Q: A phenylalanine on one of the target's strands lies among several side chains of a nanobody. What are the two proteins?

A: The target is a cupin type-2 domain-containing protein from the Terrabacteria group, possibly just one domain of it. All structures and outcomes here come from prediction, with no laboratory measurement behind them.

Q: The target sequence is: MHREELMSTPQSWAGIVRTPPGSASGWHHHGEYDSYIYGISGKTRLEFGPGGKESLEGEPGDVLYIPKGIVHRELALGSEEGAAFLVRVGKGEPVINVDGPDE

The starting nanobody is: DVQLVESGGGLVQPGGSLRLSCAYSGSTYGIITMDWYRQAPGKERELVAGIFLLLVRGADSTNYADSVKGRFTISRDSAKNTVYLQMNSLKPEDTAVYYCNADKTYYGKYYDYWGQGTQVTVSS

Predicted starting complex, target first:
């Protein structure tokens, strides 16, 4: 996963995130940040909820909103690199890795 | 707290239609799913339909109980903080109190909130 920072302020971060095909992030949350994700290319699955059993899939042009504190991971689906424009609004540590999904 | 108010219930003939509304307000930050449940007398409350709110642009991600698939449609109007259940081709077995439910996350914990319900009666 590659992150290109476009803007950073004390209250926000904006950038482009690129994910190799078939790759997955670890389980994490964004602390005190709300996140808005605009899909540029590729199909992405978001996994969340108790036991990681909830999921949503995003297509190019979709916008996802991830409230602060939600433990999740993202998976790049298919054979295309995933790309998204990401805005985080909040403060503190923006990525907090955790051992696994919510129980 | 999240407040949920259902409306649109009533008496309807078999084959008829109703549209239920659920207005949500209060501390709505972190709501990830809105659902409709129903409970007939002497039965357990059962899921009817659900919609994820996390997808703010795109095709809504919805799910339905098999018994209502093709007849009921869940939808939303985010500008009005309202979720709808369009119920078509109603049958007597759809008679129940219908409840709106919000599933909210707060710092890794999940909470659900319930409305008071609206009665739907399908009878000749």
């Amino acid at each position: 996963m590659h992150r290109e920072e476009l803007m950073s302020t004390p209250q926000s971060w904006a950038g482009i995130v690129r994910t190799p095909p078939g790759s997955a992030s670890g389980w994490h949350h964004h602390g005190e940040y709300d996140s808005y994700i605009y899909g540029i290319s590729g199909k992405t699955r978001l996994e969340f909820g108790p036991g990681g059993k909830e999921s949503l899939e995003g297509e190019p042009g979709d916008v996802l909103y991830i409230p602060k504190g939600i433990v999740h991971r993202e998976l790049a689906l298919g054979s295309e690199e995933g790309a998204a424009f990401l805005v985080r609004v909040g403060k503190g540590e923006p990525v907090i890795n955790v051992d696994g999904p919510d129980e | 707290d999240v407040q949920l108010v259902e409306s649109g219930g009533g008496l309807v003939q078999p084959g008829g239609s109703l549209r239920l509304s659920c207005a949500y307000s209060g501390s709505t930050y972190g709501i990830i799913t809105m659902d409709w449940y129903r409970q007939a007398p002497g039965k357990e409350r059962e899921l009817v339909a659900g919609i994820f709110l996390l997808l703010v642009r795109g095709a809504d991600s919805t799910n339905y109980a098999d018994s209502v698939k093709g007849r009921f449609t869940i939808s939303r109007d985010s500008a009005k903080n309202t979720v709808y259940l369009q119920m078509n081709s109603l049958k007597p077995e759809d008679t129940a109190v219908y409840y709106c439910n919000a599933d909210k996350t707060y710092y890794g914990k999940y909470y659900d909130y319930w409305g008071q319900g609206t009665q739907v009666t399908v009878s000749s």

How do they meet?

A: Numbering sequentially rather than by an antibody scheme, that phenylalanine is the target's Phe48, touched by binder Ile32, Phe52 and Leu54. CDR2 pairs backbone to backbone with target Val63 and Tyr65, while CDR1 and CDR3 reach nearby loops. Each round edits the parent, the best design so far.

Q: Tell me whether phenylalanine 52 to methionine with leucine 54 to proline, both in CDR2, gains or loses predicted affinity.

A: It loses a great deal, and no reliable pose emerges. Both original residues rest on target Phe48 and Leu56, and Leu54 makes a backbone hydrogen bond with Tyr65. Proline lacks an amide hydrogen and may disrupt that pairing, though the edits aren't tested separately.

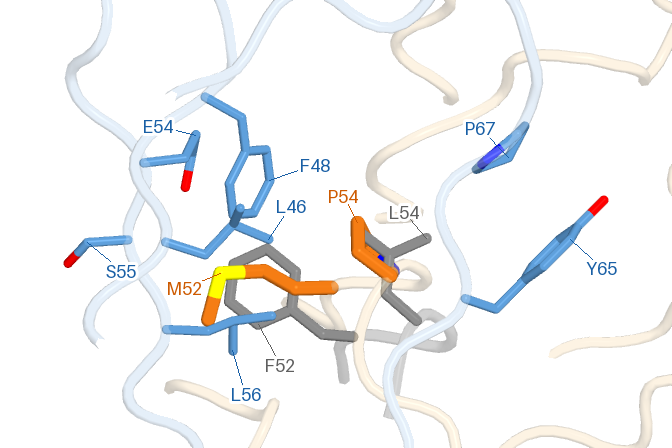
Phenylalanine 52 to methionine and leucine 54 to proline near target Phe48, Leu56 and Tyr65, with old side chains gray, new ones orange and target residues blue. In every panel, a dashed line is a polar contact in that particular model; only those that persist from model to model count as bonds in the text.

Q: Does tyrosine 29 to phenylalanine, in CDR1, render the binder less effective?

A: No, it is predicted to be about equally effective. Tyr29 hydrogen-bonds to target Asp34 and the Lys68 backbone. Without the hydroxyl, the ring lies against Tyr65 instead, and binder Tyr107 picks up Lys68. The new packing may offset the lost bonds.

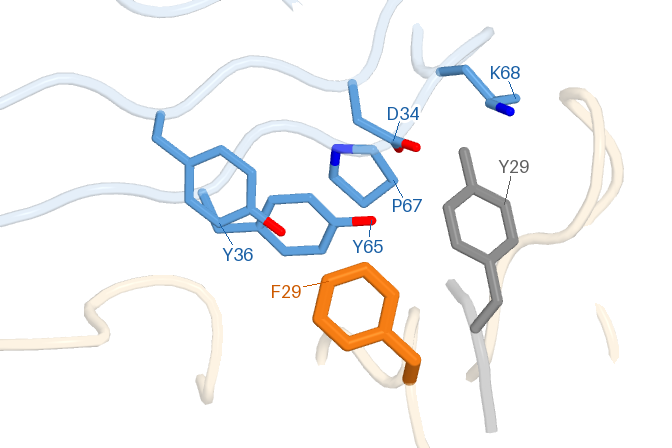
Tyrosine 29 to phenylalanine, with target Asp34, Tyr65 and Lys68.

Q: How would tyrosine 29 to phenylalanine plus threonine 105 to serine, in CDR3, change the interaction?

A: It likely wouldn't, by the prediction. Phe29 only grazes target Tyr65. Ser105 keeps threonine's contact with target Ile70, which binder Ile32 now also reaches, so the methyl group seems dispensable.

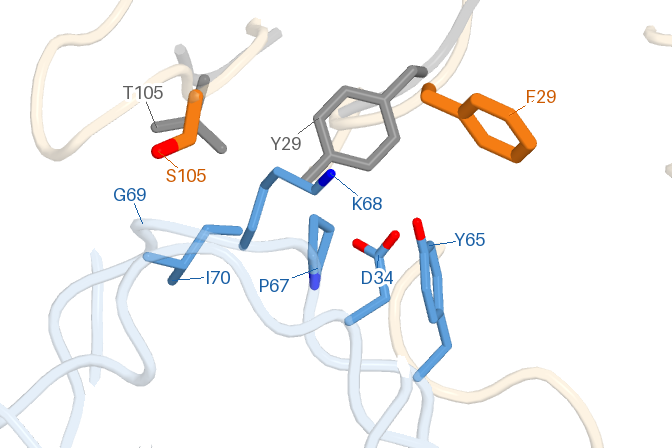
Tyrosine 29 to phenylalanine and threonine 105 to serine, with target Tyr65 and Ile70.

Q: Does leucine 55 to asparagine, in CDR2, make this a better binder?

A: No, its computed binding is much the same. Leu55 lies against target Asp62 and Leu64, and asparagine keeps only Leu64. The position apparently tolerates a polar residue.

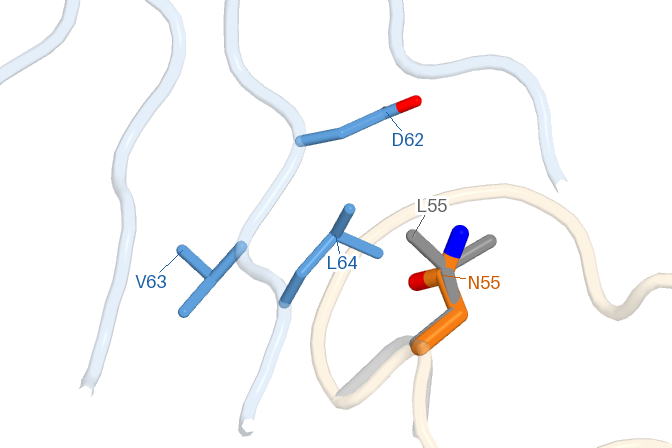
Leucine 55 to asparagine, with target Asp62 and Leu64.

Q: Can tyrosine 107 to asparagine, in CDR3, be regarded as beneficial?

A: No, it is predicted to be inconsequential. Tyrosine hydrogen-bonds to target Glu32, which the shorter asparagine hardly reaches. That bond seems to matter little in this parent, which remains the starting design.

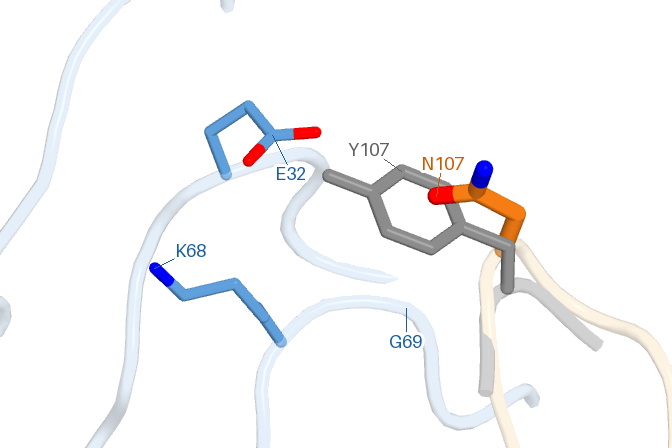
Tyrosine 107 to asparagine, with target Glu32.

Q: Would phenylalanine 52 to lysine with threonine 105 to serine be a step backward?

A: No, it is a large predicted step forward, and the pair becomes the parent. Lys52 keeps phenylalanine's contacts with target Phe48 and Leu56, adds Ser55 and forms a salt bridge with Glu54. Its hydrocarbon stem suits the greasy patch, and its charged tip suits the acid alongside. Ser105 trades target Ile70 for a hydrogen bond to Asp102, while binder Ile32 reaches Ile70. Serine made no evident difference earlier, which points toward lysine, but neither edit is tested alone.

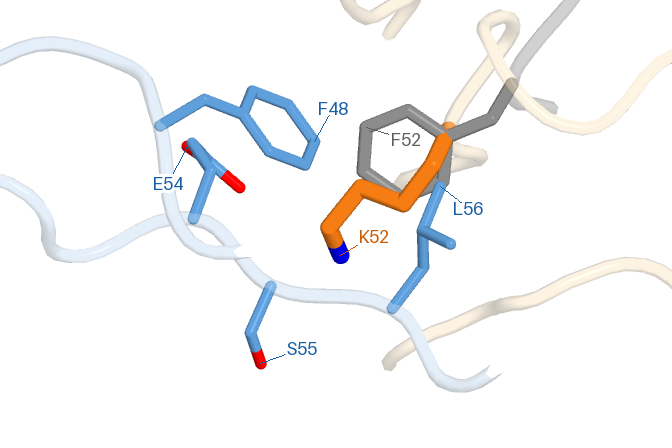
Phenylalanine 52 to lysine, with target Phe48, Glu54, Ser55 and Leu56.

Q: Tell me whether tyrosine 110 to phenylalanine, in CDR3, gains or loses affinity.

A: Neither; predicted affinity is essentially unchanged. The ring's contacts spread from target Pro50 to Gly49, Pro101 and Asp102, but binder Ser105 loses its hydrogen bond. The hydroxyl appears optional.

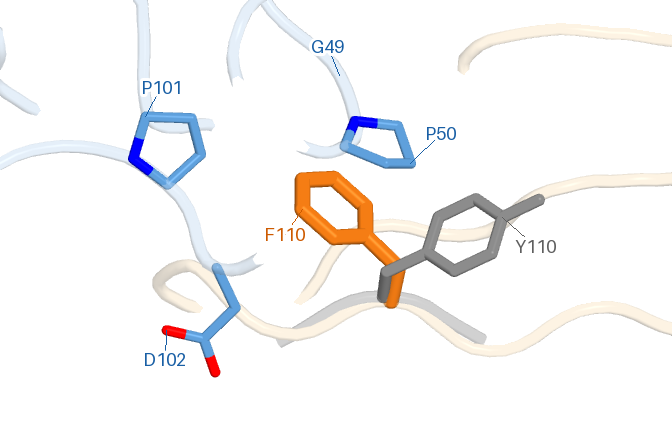
Tyrosine 110 to phenylalanine, with target Gly49, Pro50, Pro101 and Asp102.

Q: Does tyrosine 107 to lysine with tyrosine 110 to glutamine render the binder less effective?

A: Yes, it is expected to be less effective. In this parent, Tyr107 lies along target His29, Gly31 and Gly69 and hydrogen-bonds to Glu32. Lysine makes a salt bridge with Glu32 but gives up Gly31 and the packing against Gly69. Gln110 still touches Pro50, while binder Tyr29 loses Pro67 and its bond to Lys68. Removing both rings may cost more than the charge pair returns, though the blame can't be divided.

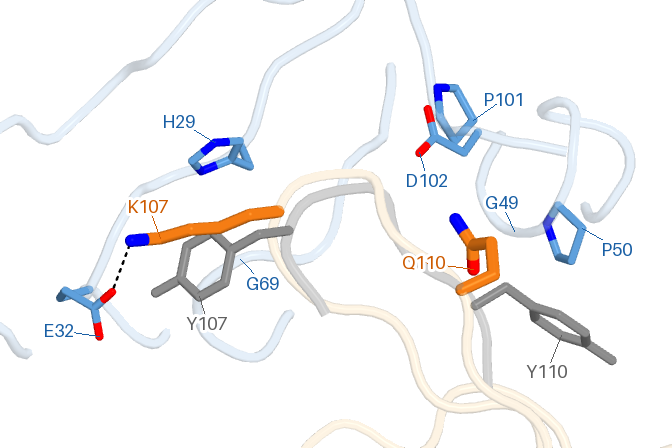
Tyrosine 107 to lysine and tyrosine 110 to glutamine, with target His29, Glu32 and Pro50.

Q: How would glycine 30 to leucine, in CDR1, change the interaction?

A: It would weaken it, according to the model. Glycine just brushes target Pro67 and Ile70. Leucine settles against Pro67, but binder Tyr29 loses its bond to the Lys68 backbone and binder Leu55 leaves Leu64. The added bulk may displace its neighbours, or the loop may need glycine's flexibility.

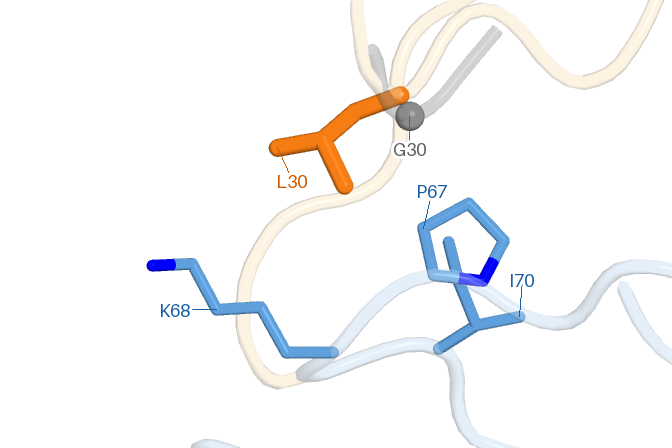
Glycine 30 to leucine, with target Pro67, Lys68 and Ile70.

Q: Does arginine 57 to methionine, in CDR2, make this a better binder?

A: No, it's no different in the prediction. Methionine keeps both the backbone bond and the packing with target Val63, so the charge seems unnecessary. Binder Lys52 loses its salt bridge to Glu54 without an overall penalty, a caution against crediting that bridge too heavily.

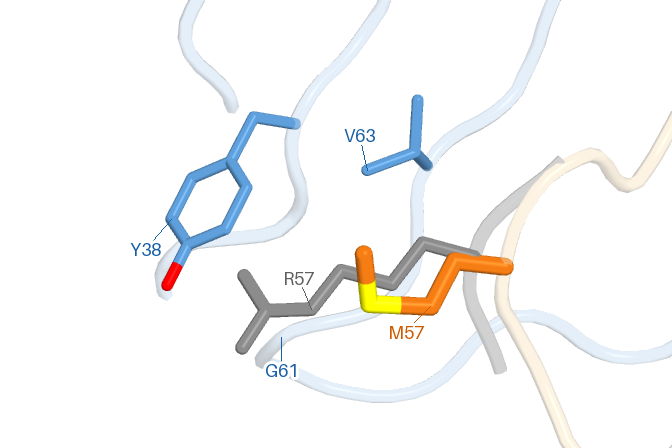
Arginine 57 to methionine, with target Tyr38, Gly61 and Val63.

Q: Can arginine 57 to isoleucine be regarded as beneficial?

A: No, it is predicted to be highly detrimental, leaving no dependable pose. Arginine and methionine are both flexible and unbranched near the backbone, whereas isoleucine branches at its first carbon and may fit poorly beside target Val63. That is only an inference, since such branching usually suits strands.

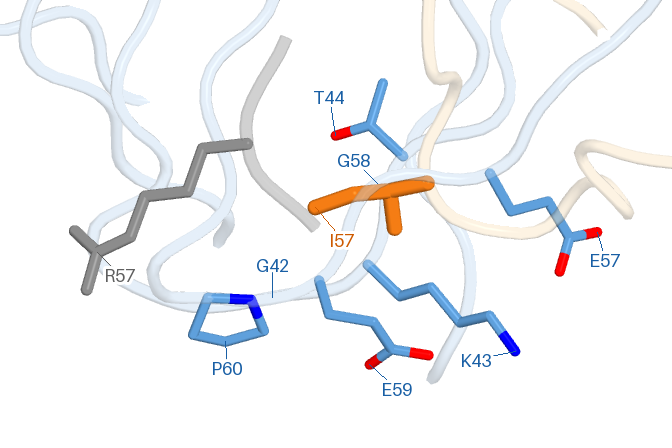
Arginine 57 to isoleucine, with the variant laid onto the parent's pose and target Glu57, Gly58, Glu59 and Pro60 drawn.

Q: Would glycine 108 to arginine, in CDR3, be a step backward?

A: No, the prediction is more like standing still. Glycine's backbone bond with target Glu103 gives way to packing against Val98 and salt bridges with Asp99 and Asp102. Exposed charge pairs often return little, because each partner must shed water.

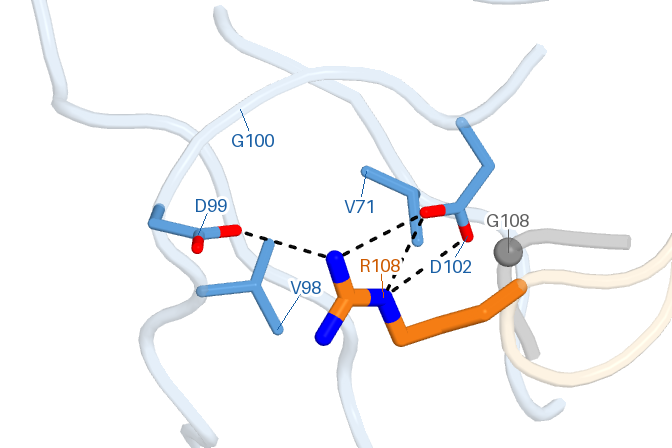
Glycine 108 to arginine, with target Val98, Asp99 and Asp102.

Q: Tell me whether aspartate 103 to methionine, in CDR3, gains or loses affinity.

A: It gains predicted affinity and becomes the parent. Aspartate has no lasting contact, whereas methionine rests on target Pro50. Binder Tyr110 gains a hydrogen bond to the Gly49 backbone and framework Ser61 meets target Leu56, although binder Ser105 and Gly108 lose their bonds. Covering the proline probably helps, as may removing a negative charge near an acidic surface.

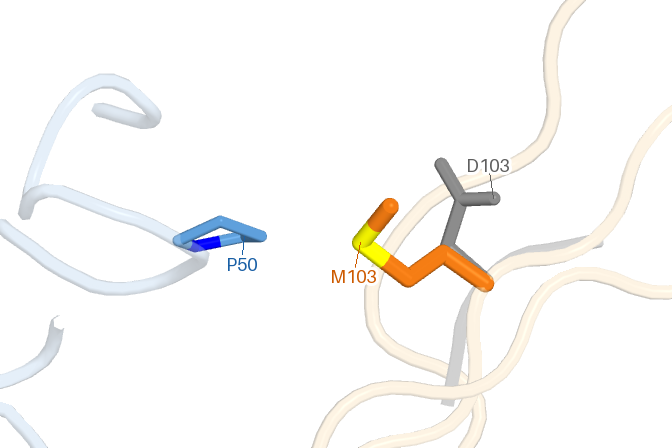
Aspartate 103 to methionine, with target Pro50.

Q: Does isoleucine 32 to tryptophan, in CDR1, with glycine 108 to histidine render the binder less effective?

A: Yes, far less effective in the model. Ile32 spans target Phe48 and Ile70; tryptophan keeps Phe48 but exchanges Ile70 for Glu54. His108 hydrogen-bonds to Asp102, while binder Tyr29 loses Pro67 and its bond to Lys68. Since position 108 accepted arginine earlier, crowding by tryptophan is the likelier cause, though it isn't isolated.

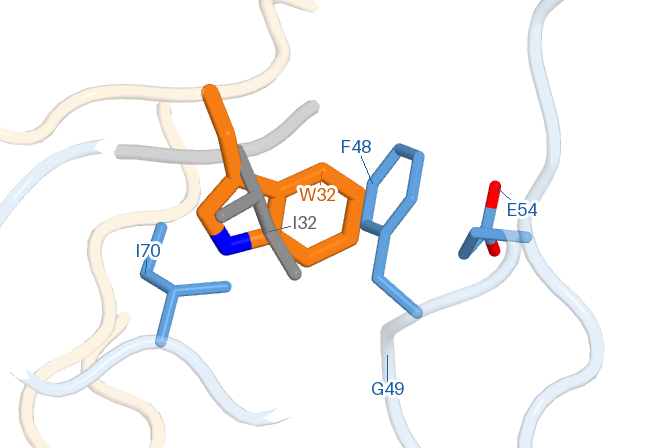
Isoleucine 32 to tryptophan, with target Phe48, Glu54 and Ile70.

Q: How would leucine 55 to lysine change the interaction?

A: It is predicted to strengthen it, and this becomes the parent. Lysine keeps leucine's contacts with target Leu56, Asp62 and Leu64, adding a salt bridge with Asp62 and a hydrogen bond to the Glu57 backbone. Unlike asparagine, it seems to have both the length to pack and the charge to pair.

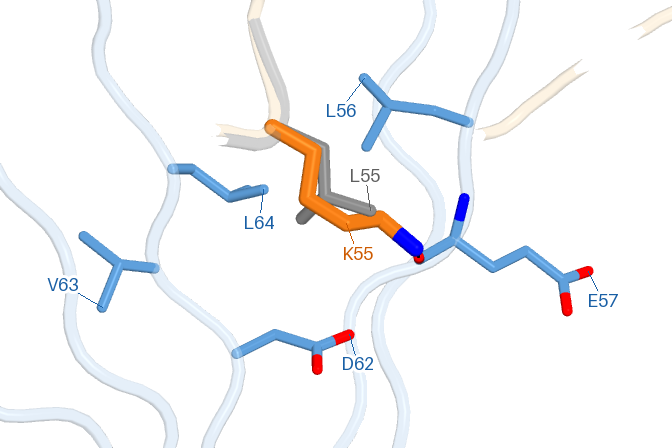
Leucine 55 to lysine, with target Leu56, Glu57, Asp62 and Leu64.

Q: Does arginine 57 to isoleucine with tyrosine 107 to phenylalanine make this a better binder?

A: No, a far worse one by prediction, with no trustworthy pose. In the parent, Arg57 bonds to the backbones of target Gly61 and Val63, and Tyr107 to Gly31, Glu32 and Gly69. Isoleucine alone had the same effect earlier, so this says little about phenylalanine.

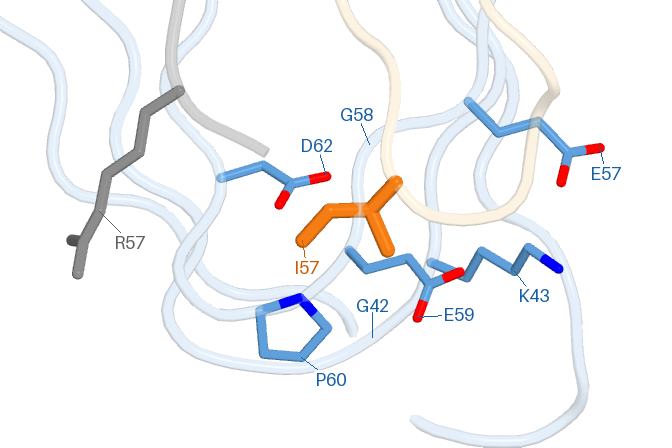
Arginine 57 to isoleucine, with the variant laid onto the parent's pose and target Glu57, Pro60 and Asp62 drawn.

Q: Can glycine 108 to alanine be regarded as beneficial?

A: No, its computed effect is negligible. Glycine only skims the target here, and alanine's methyl meets Asp102. Binder Tyr110 gains a bond to the Pro101 backbone while Tyr107 loses Gly31, apparently an even trade.

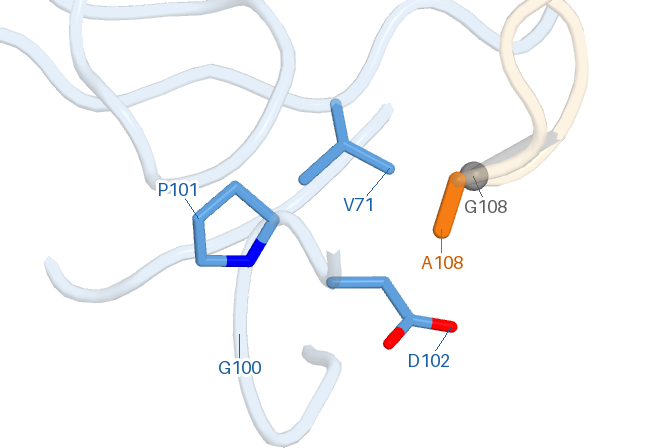
Glycine 108 to alanine, with target Pro101 and Asp102.

Q: Which design comes out best?

A: It carries phenylalanine 52 to lysine, leucine 55 to lysine, aspartate 103 to methionine and threonine 105 to serine. Its interface is modelled with confidence, and it is predicted to bind far better than the starting design.

Its sequence is: DVQLVESGGGLVQPGGSLRLSCAYSGSTYGIITMDWYRQAPGKERELVAGIKLLKVRGADSTNYADSVKGRFTISRDSAKNTVYLQMNSLKPEDTAVYYCNAMKSYYGKYYDYWGQGTQVTVSS

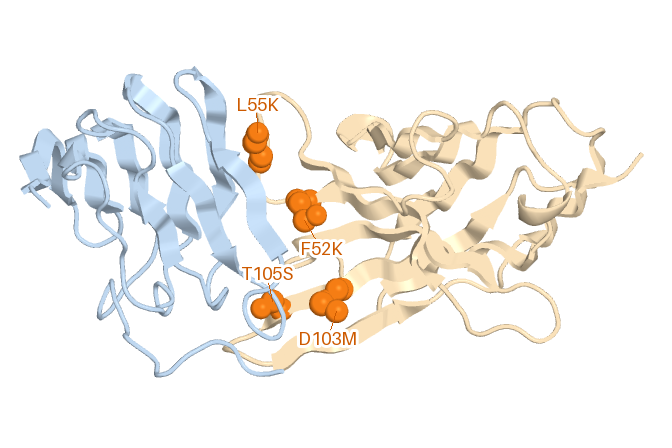
The final complex, with the target pale blue, the binder pale orange and side chains that differ from the start as orange spheres.

Q: What does this target want from a binder?

A: The predictions favor a CDR2 whose backbone, at binder positions 54, 56 and 57, pairs with target Tyr65 and Val63. At binder 52 and 55 they favor lysines, whose stems cover target Phe48, Leu56 and Leu64 while their tips reach Glu54 and Asp62. They also favor a moderate hydrophobic residue at binder 32, against target Phe48 and Ile70, and methionine at 103, against Pro50.

Binder Tyr29, Tyr107 and Tyr110 cover the surrounding loops, and each tolerates some change. Extra positive charge at 107 or 108 brings no predicted gain. The predictions argue against isoleucine at 57 and leucine at 30 and, less certainly because they come in paired edits, against proline at 54, tryptophan at 32 and losing both rings at 107 and 110.